# Mutating an antibody Fv against a Faecalicoccus immunoglobulin-like domain

The target is an immunoglobulin-like domain-containing protein from *Faecalicoccus pleomorphus*, possibly represented here by a single domain.

Target sequence: MEVINASPIMNAEDKTLTVGDTFDTMEGVSATDKEDGDLTDTIQITENTGDISKVGKYTVVYEVKDSDGIRVVQMIFVIVEEKQTDADDVAKPEDDL

The site consisted mostly of loops, with some strand and helix residues, and mixed acidic side chains with hydrophobic ones. All structures and binding outcomes below are computational predictions, not experimental measurements.

Starting Fv: VH: QVQLVQSGAEVKKPGSSVKVSCKASGGSSSSNDFSWVRQAPGQGLEWMGWINPVSGKTNYAQKFQGRVIITADESSNTAYMELNSLKSEDTAVYYCAKPPPPPSGGFGGVSEYSLDIWGQGTMVTVSS VL: DIVLTQTPLSLPVSLGDQASISCRSSQSLLYSNGNTALHWYLQKPGQSPKLLIYKVSNRASGVPDRFSGSGSGTDFTLKISRVEAEDLGVYFCSQVTRKFRFTFGAGTKLELK

In silico complex, binder last:
Amino acid sequence: MEVINASPIMNAEDKTLTVGDTFDTMEGVSATDKEDGDLTDTIQITENTGDISKVGKYTVVYEVKDSDGIRVVQMIFVIVEEKQTDADDVAKPEDDL
Amino acid sequence: QVQLVQSGAEVKKPGSSVKVSCKASGGSSSSNDFSWVRQAPGQGLEWMGWINPVSGKTNYAQKFQGRVIITADESSNTAYMELNSLKSEDTAVYYCAKPPPPPSGGFGGVSEYSLDIWGQGTMVTVSS
Amino acid sequence: DIVLTQTPLSLPVSLGDQASISCRSSQSLLYSNGNTALHWYLQKPGQSPKLLIYKVSNRASGVPDRFSGSGSGTDFTLKISRVEAEDLGVYFCSQVTRKFRFTFGAGTKLELK
Repeated sequence: MEVINASPIMNAEDKTLTVGDTFDTMEGVSATDKEDGDLTDTIQITENTGDISKVGKYTVVYEVKDSDGIRVVQMIFVIVEEKQTDADDVAKPEDDL
Repeated sequence: QVQLVQSGAEVKKPGSSVKVSCKASGGSSSSNDFSWVRQAPGQGLEWMGWINPVSGKTNYAQKFQGRVIITADESSNTAYMELNSLKSEDTAVYYCAKPPPPPSGGFGGVSEYSLDIWGQGTMVTVSS
Repeated sequence: DIVLTQTPLSLPVSLGDQASISCRSSQSLLYSNGNTALHWYLQKPGQSPKLLIYKVSNRASGVPDRFSGSGSGTDFTLKISRVEAEDLGVYFCSQVTRKFRFTFGAGTKLELK
């Protein structure tokens, strides 16, 4: 019985942002492999066409390969929305740090 | 292309507050963050915080949390930094600065986040 | 907090010399995709700081090619191949965390003799 090398596991989730948000495309993105361990530093972004200054629905595509060349590709949606006009700002300090 | 023009020098007494303005003009966009950085005489640079003028979100350096308030008026492309409870060690030149505009055709990342455009600086002197 | 240590703090030179400035971080600055948010600024006497090098090795607009940056992880270097009078001033390295928070090195003063 042959041993099958496990594919990497990538974690990346859809995002909803407000126009003008300061955003890092790697936030919340990681990859691991049973044989290779943490592969997050090797993730490549192969599509990235969004614009934080414009309302819209955009895509980001991530790719990672393990040492055996097994490739995992994951696409996420990034939705950029207008700022809401009603805000509860009495508790603001904790969220910015 | 973008220029940042700050309000003039101020002399303040200990215990008071100062509010420095920074107006962005020229160029295509002022929608990215305004950062504030200070420099005491003969000393290095010290980041205080930033605001995004569209979203209104702020980020403050821990040292200034509770004493600094950064605000923005999107319609006038102006950011403000207010520092309260002034002490003599707050004597410094206060700069505003902006990162480069977001790239068209993609979201940015933290590695692109430099301070590309700087204001001329505002001297604030705190003395009795 | 990420601490950036610059050496030397003062670097006396003659015009035409090569100059080398070190910036060492207390933690690795290697981010995803191999990128690093390590930047260099020059503050000439009486002026605002000016972005010189971004992302370790990329020259900002208008910066002459005698300036070069290198390094990875925790160790970074700015080199000037032939120092000119307009290069005199204080050089700062900076880093940005993944939460978009800055720190600066203490600065290196490039000065004559």

Numbering is sequential along each chain. Antibody residues are marked VH or VL, and unmarked residues belong to the target. Each mutant was built on the running best and compared with it.

## The Asp24 edge and CDR-L1

VH V110P, in CDR-H3, was expected to reduce affinity. Proline lay against Asp24 as valine had, and VH Val54 gained contact with Lys83, but VH Trp50 lost Thr22 and VL Ser32 lost Met26. The rigid ring may have shifted how the Fv sat. The starting design was kept.

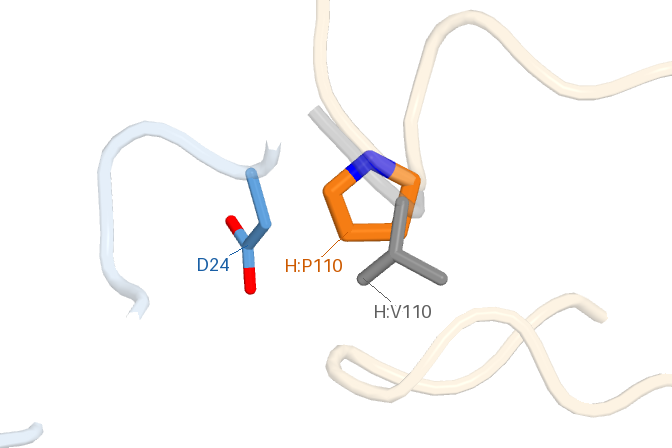
VH V110P beside Asp24, with the old side chain gray, the new one orange and target residues blue. Dashes in these pictures mark polar contacts in a single prediction; the text counts only contacts that most of the models share.

VL N33M, in CDR-L1, left predicted binding about the same. A backbone hydrogen bond with Asp41 gave way to methionine packing against Gln44 and Ile45, apparently an even trade. The mutation was not retained.

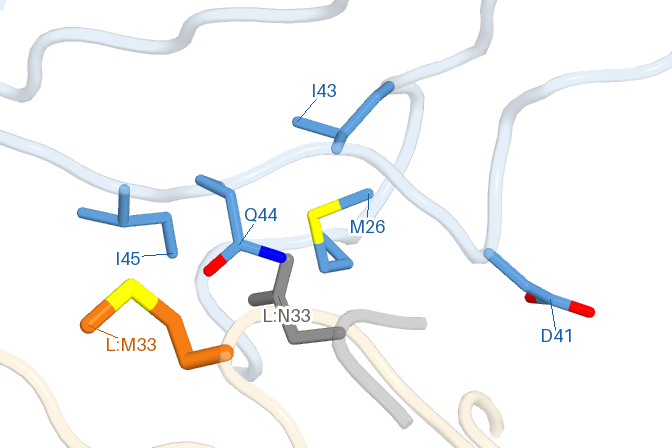
VL N33M with Met26, Asp41, Ile43, Gln44 and Ile45.

## CDR-H3 and the neighboring CDR-H2

With VH F107L, predicted binding was far weaker. The phenylalanine had nestled among Phe23, Gly50, Ile52, Tyr58, Val60, Val78 and Val80, while its backbone hydrogen-bonded to Asn48. The mutant could not be placed reliably on the target, suggesting that leucine, though hydrophobic, could not replace the broad aromatic ring.

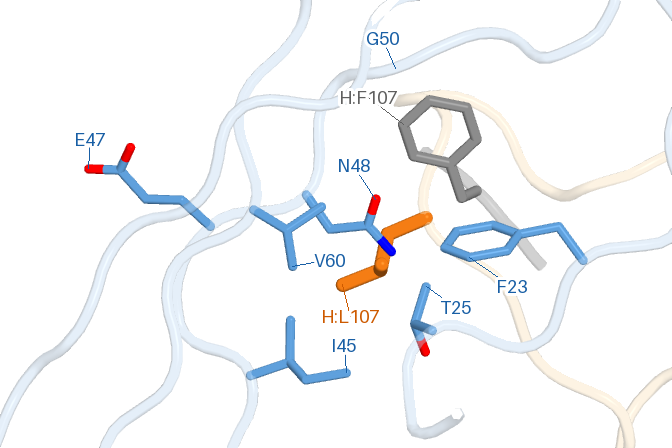
VH F107L laid onto the earlier pose, near Phe23, Asn48, Gly50 and Val60.

VH G108L was much less likely to bind, by the model. The glycine had only grazed Phe23, Asp24 and Thr25, and leucine left the binding pose uncertain. A branched side chain may have disturbed the loop's shape next to VH Phe107.

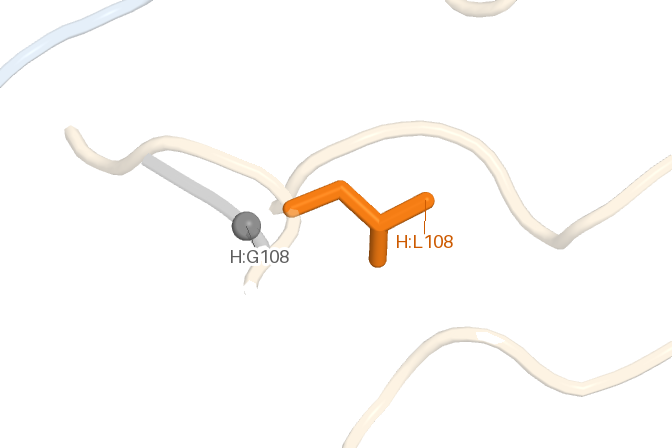
VH G108L, with no target residue close enough to draw.

VH Y113D was expected to reduce affinity sharply. This CDR-H3 tyrosine had rested against Thr22, and no dependable pose emerged with aspartate. Losing the ring and bringing negative charge toward an acidic surface could both have contributed.

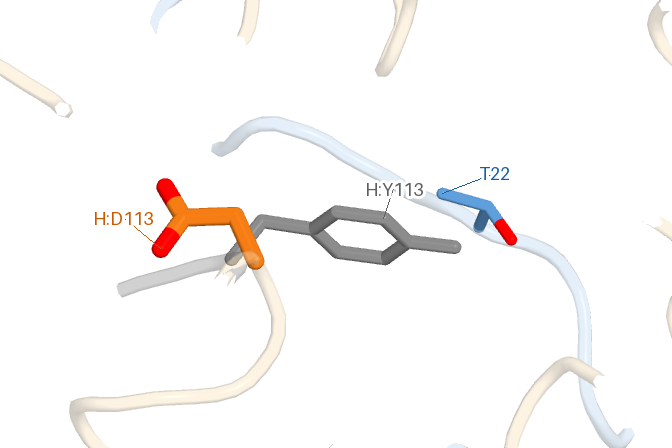
VH Y113D laid onto the earlier pose, beside Thr22.

For VH S55R/V110N, predicted binding was also far weaker. VH Ser55, in CDR-H2, had lightly brushed Thr18, Val19, Asp21 and Lys83, while VH Val110 had packed against Asp24. The model could not settle on a complex, and neither mutation could be blamed individually.

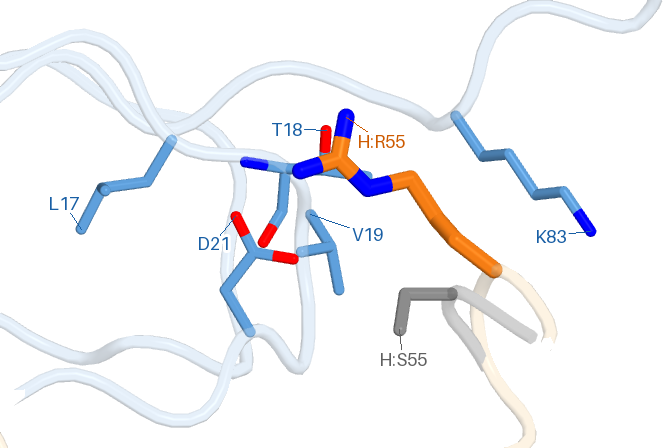
VH S55R laid onto the earlier pose, near Thr18, Val19, Asp21 and Lys83.

VH G105W made binding much less likely, by the model. This CDR-H3 glycine had skimmed Asn48, Thr49 and Gly50, and the mutant had no reliable placement. Tryptophan was probably too bulky where the two loops passed each other. The starting design remained the running best.

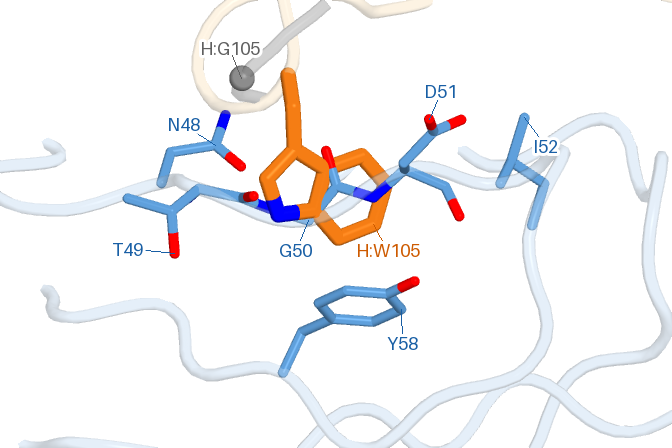
VH G105W laid onto the earlier pose, against the loop from Asn48 to Ile52.

## The Asp24 and Gly50 loops

VH G109S/V110A was expected to enhance affinity and became the running best. Serine, like glycine, only grazed Phe23 and Asp24, and alanine touched Asp24 less than valine had. Elsewhere, VH Lys57 gained contact with Asp21 and VL Arg98 with Asp24 and Met26, while VL Ser32 lost Met26. The pair may have let basic side chains settle nearer the target's acids, though the credit could not be divided.

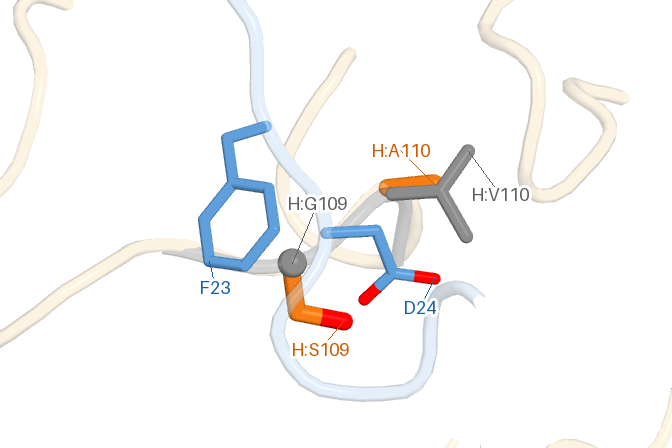
VH G109S/V110A beside Phe23 and Asp24.

Combining VH A110K with VL S32I gave far weaker predicted binding, and both were discarded. The alanine had been in slight contact with Asp24, and the serine had lain against Asp41. Lysine might seem suited to an aspartate neighbor, yet no trustworthy pose emerged. Either larger side chain could have caused crowding.

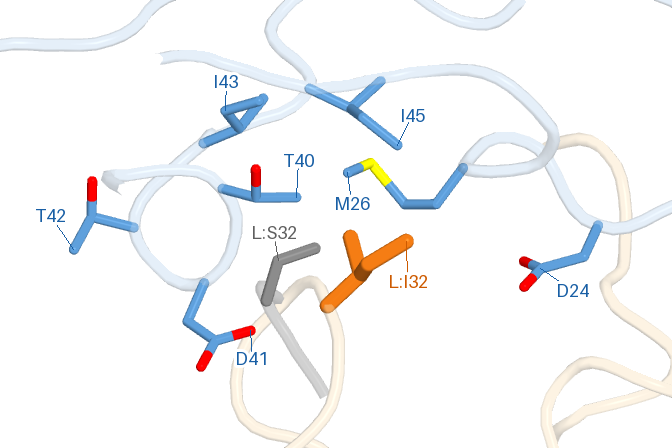
VL S32I laid onto the earlier pose, near Met26, Thr40, Asp41 and Ile43.

VH G106R was more likely to bind, by the model, and was carried forward. Arginine preserved glycine's backbone hydrogen bond with Gly50 and added packing against Asn48. The framework residue VH Glu74 gained a salt bridge with Lys83, while VL Arg98 lost its packing on Asp24. The long side chain apparently found useful surface without disturbing the backbone pairing.

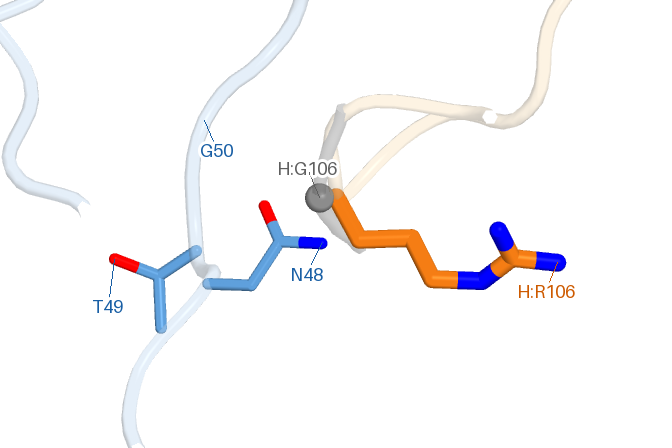
VH G106R with Asn48, Thr49 and Gly50.

VH F107I was expected to reduce affinity greatly and was dropped. Phenylalanine's packing across the hydrophobic patch, from Phe23 to Val80, gave way to an uncertain pose. As with leucine, a smaller aliphatic group seemed unable to fill the ring's place.

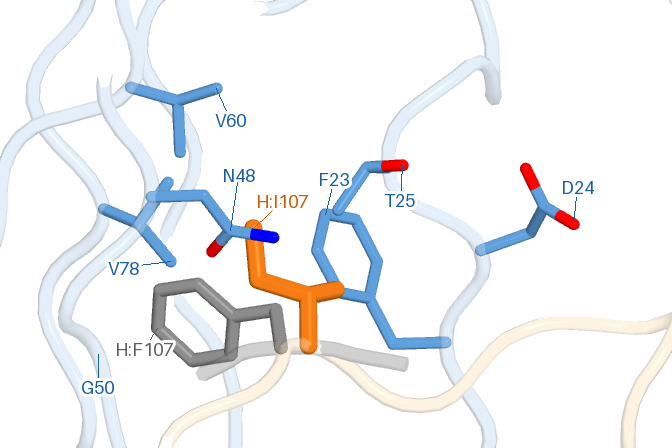
VH F107I laid onto the earlier pose, near Phe23, Gly50, Val60 and Val78.

Predicted binding was essentially unchanged for VH S104V/S109T, so the running best stood. VH Val104 lost serine's faint contact with Asp51, while VH Thr109 packed against Asp24, which serine had only brushed. These changes may have offset each other, or both may have mattered little.

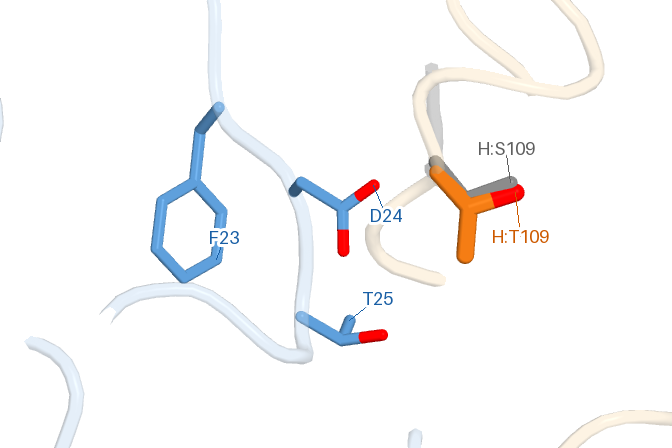
VH S109T with Phe23, Asp24 and Thr25.

## CDR-L3 and CDR-H3

VH G105S with VL F100W was far less likely to bind, by the model. The glycine had skirted the stretch from Asn48 to Asp51, and the CDR-L3 phenylalanine had covered Thr22, Phe23 and Asp24. The mutant could not be positioned with confidence. Added bulk at either site was a plausible cause, and neither mutation was kept.

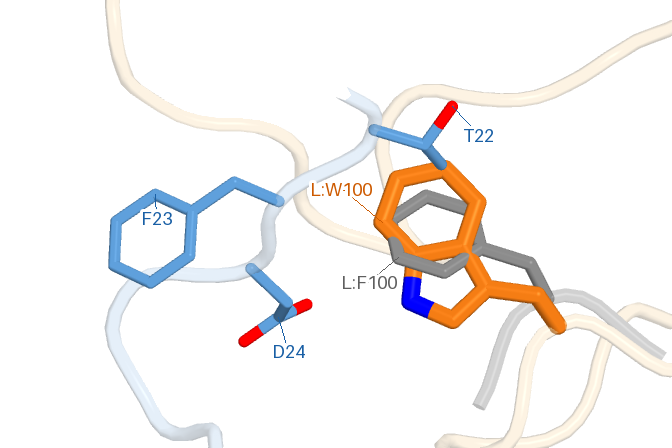
VL F100W laid onto the earlier pose, beside Thr22, Phe23 and Asp24.

VL R98K, in CDR-L3, was expected to reduce affinity substantially and was set aside. Arginine had lightly touched Asp24, Met26 and Thr40, whereas lysine made no lasting contact. The salt bridge from VH Glu74 to Lys83 and the packing of VH Tyr113 on Thr22 also disappeared. Charge alone seemed insufficient, though arginine's faint contacts did not explain so large an effect.

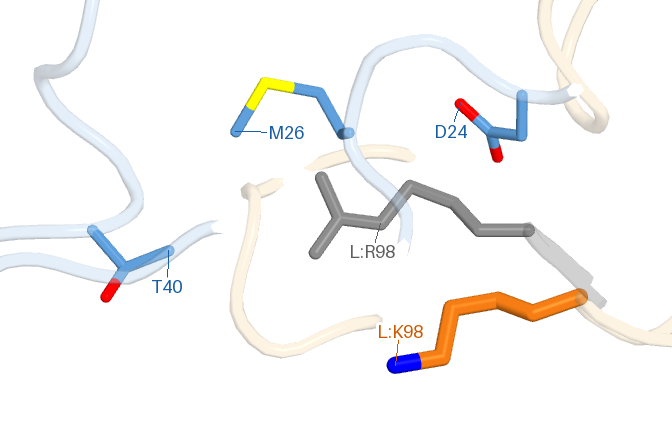
VL R98K with Asp24, Met26 and Thr40.

VH A110E gave much weaker predicted binding and was also dropped. In the running best, the alanine's backbone hydrogen-bonded to Asp24, but glutamate yielded no reliable complex. Repulsion between the two carboxylates was a likely reason, perhaps along with crowding.

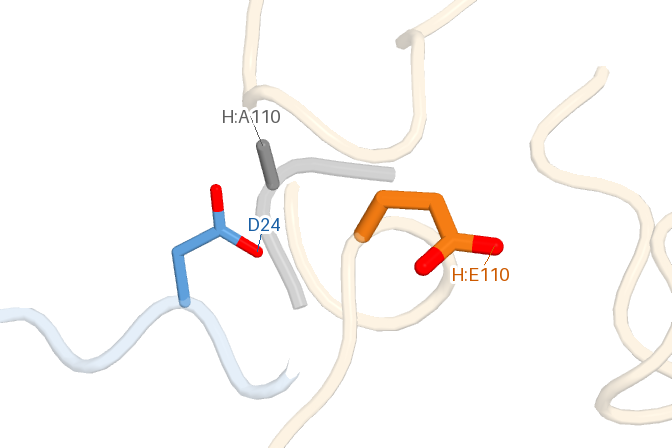
VH A110E with Asp24.

VH G108P was expected to enhance affinity and became the running best. Proline kept glycine's backbone pairing with Thr25, added further hydrogen bonding to it, and packed against Phe23 and Ile52. VH Phe107 also gained packing and a backbone hydrogen bond with Thr25, and VH Ala110 packed against Asp24. Unlike leucine, the compact ring may have held the loop in a suitable shape while extending the hydrophobic contact.

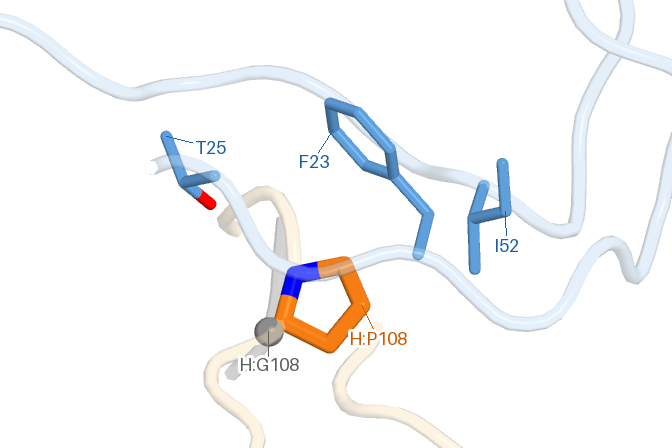
VH G108P with Phe23, Thr25 and Ile52.

## CDR-L1 and CDR-H2

VL L30V made no appreciable difference to predicted binding and was not adopted. Neither side chain at this CDR-L1 position touched the target consistently. VL Ser32 lost a backbone hydrogen bond to Gln44, apparently at little cost.

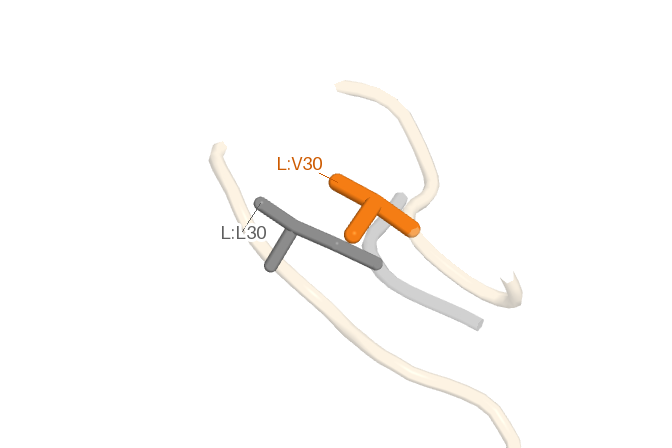
VL L30V, with no target residue close enough to draw.

With VH S55Y, predicted binding was far weaker. Serine's hydrogen bond to Asp21 was replaced by tyrosine packing against Thr18 and Asp21. In CDR-H3, VH Phe107 lost its contacts with Thr25, and VH Pro108 lost some hydrogen bonding to it. The bulky ring may have nudged the Fv out of position, and the running best stood.

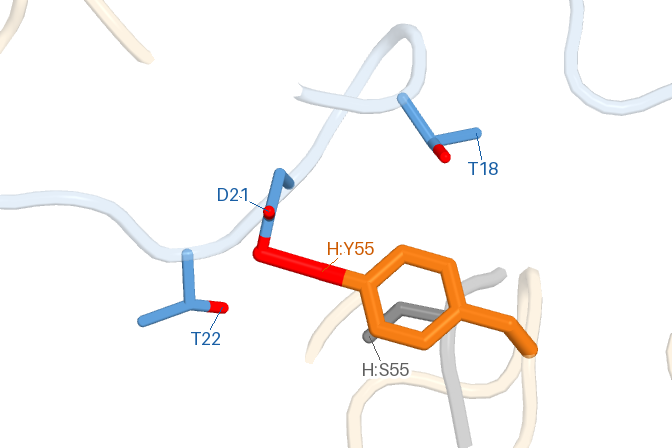
VH S55Y with Thr18, Asp21 and Thr22.

## What the target wants from a binder

The best design overall carried VH G106R/G108P/G109S/V110A, all in CDR-H3, with VL unchanged. Its predicted binding was far stronger than that of the starting Fv, and its interface was modelled with confidence.

Final Fv: VH: QVQLVQSGAEVKKPGSSVKVSCKASGGSSSSNDFSWVRQAPGQGLEWMGWINPVSGKTNYAQKFQGRVIITADESSNTAYMELNSLKSEDTAVYYCAKPPPPPSGRFPSASEYSLDIWGQGTMVTVSS VL: DIVLTQTPLSLPVSLGDQASISCRSSQSLLYSNGNTALHWYLQKPGQSPKLLIYKVSNRASGVPDRFSGSGSGTDFTLKISRVEAEDLGVYFCSQVTRKFRFTFGAGTKLELK

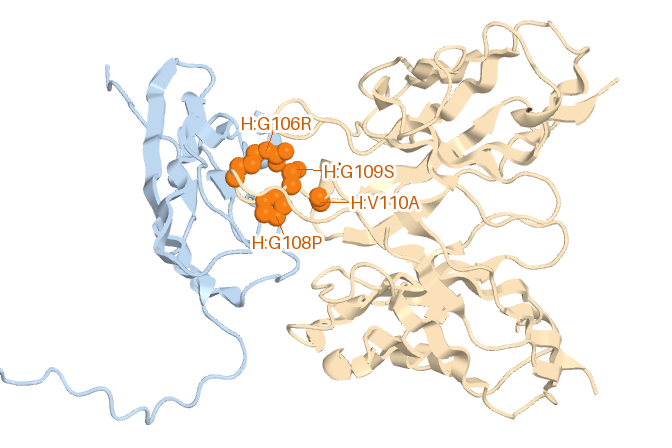
The final complex, with the target pale blue, the Fv pale orange and side chains that differ from the start as orange spheres.

The predictions favored an aromatic anchor, VH Phe107, in the patch formed by Phe23, Ile52, Tyr58, Val60, Val78 and Val80. On either side, they favored VH Arg106 against Asn48 and VH Pro108 against Phe23 and Ile52, with backbone hydrogen bonds to Gly50 and Thr25. Small residues suited VH 109 and 110 as a pair, near Asp24.

Around this core, VH Tyr113 and VL Phe100 laid aromatic rings on Thr22 and its neighbors, and VH Asp33 and Asn52 hydrogen-bonded to Thr22. The small, polar VH Ser55 hydrogen-bonded to Asp21. Salt bridges joined VH Lys57 to Asp21, VH Glu74 to Lys83, and VL Arg98 to Asp41.

The predictions argued against leucine or isoleucine at VH 107, leucine at VH 108, proline at VH 110, and lysine at VL 98. They also disfavored large aromatics at VH 55 and 105, and acidic residues at VH 110 and 113, which face the target's acidic loop.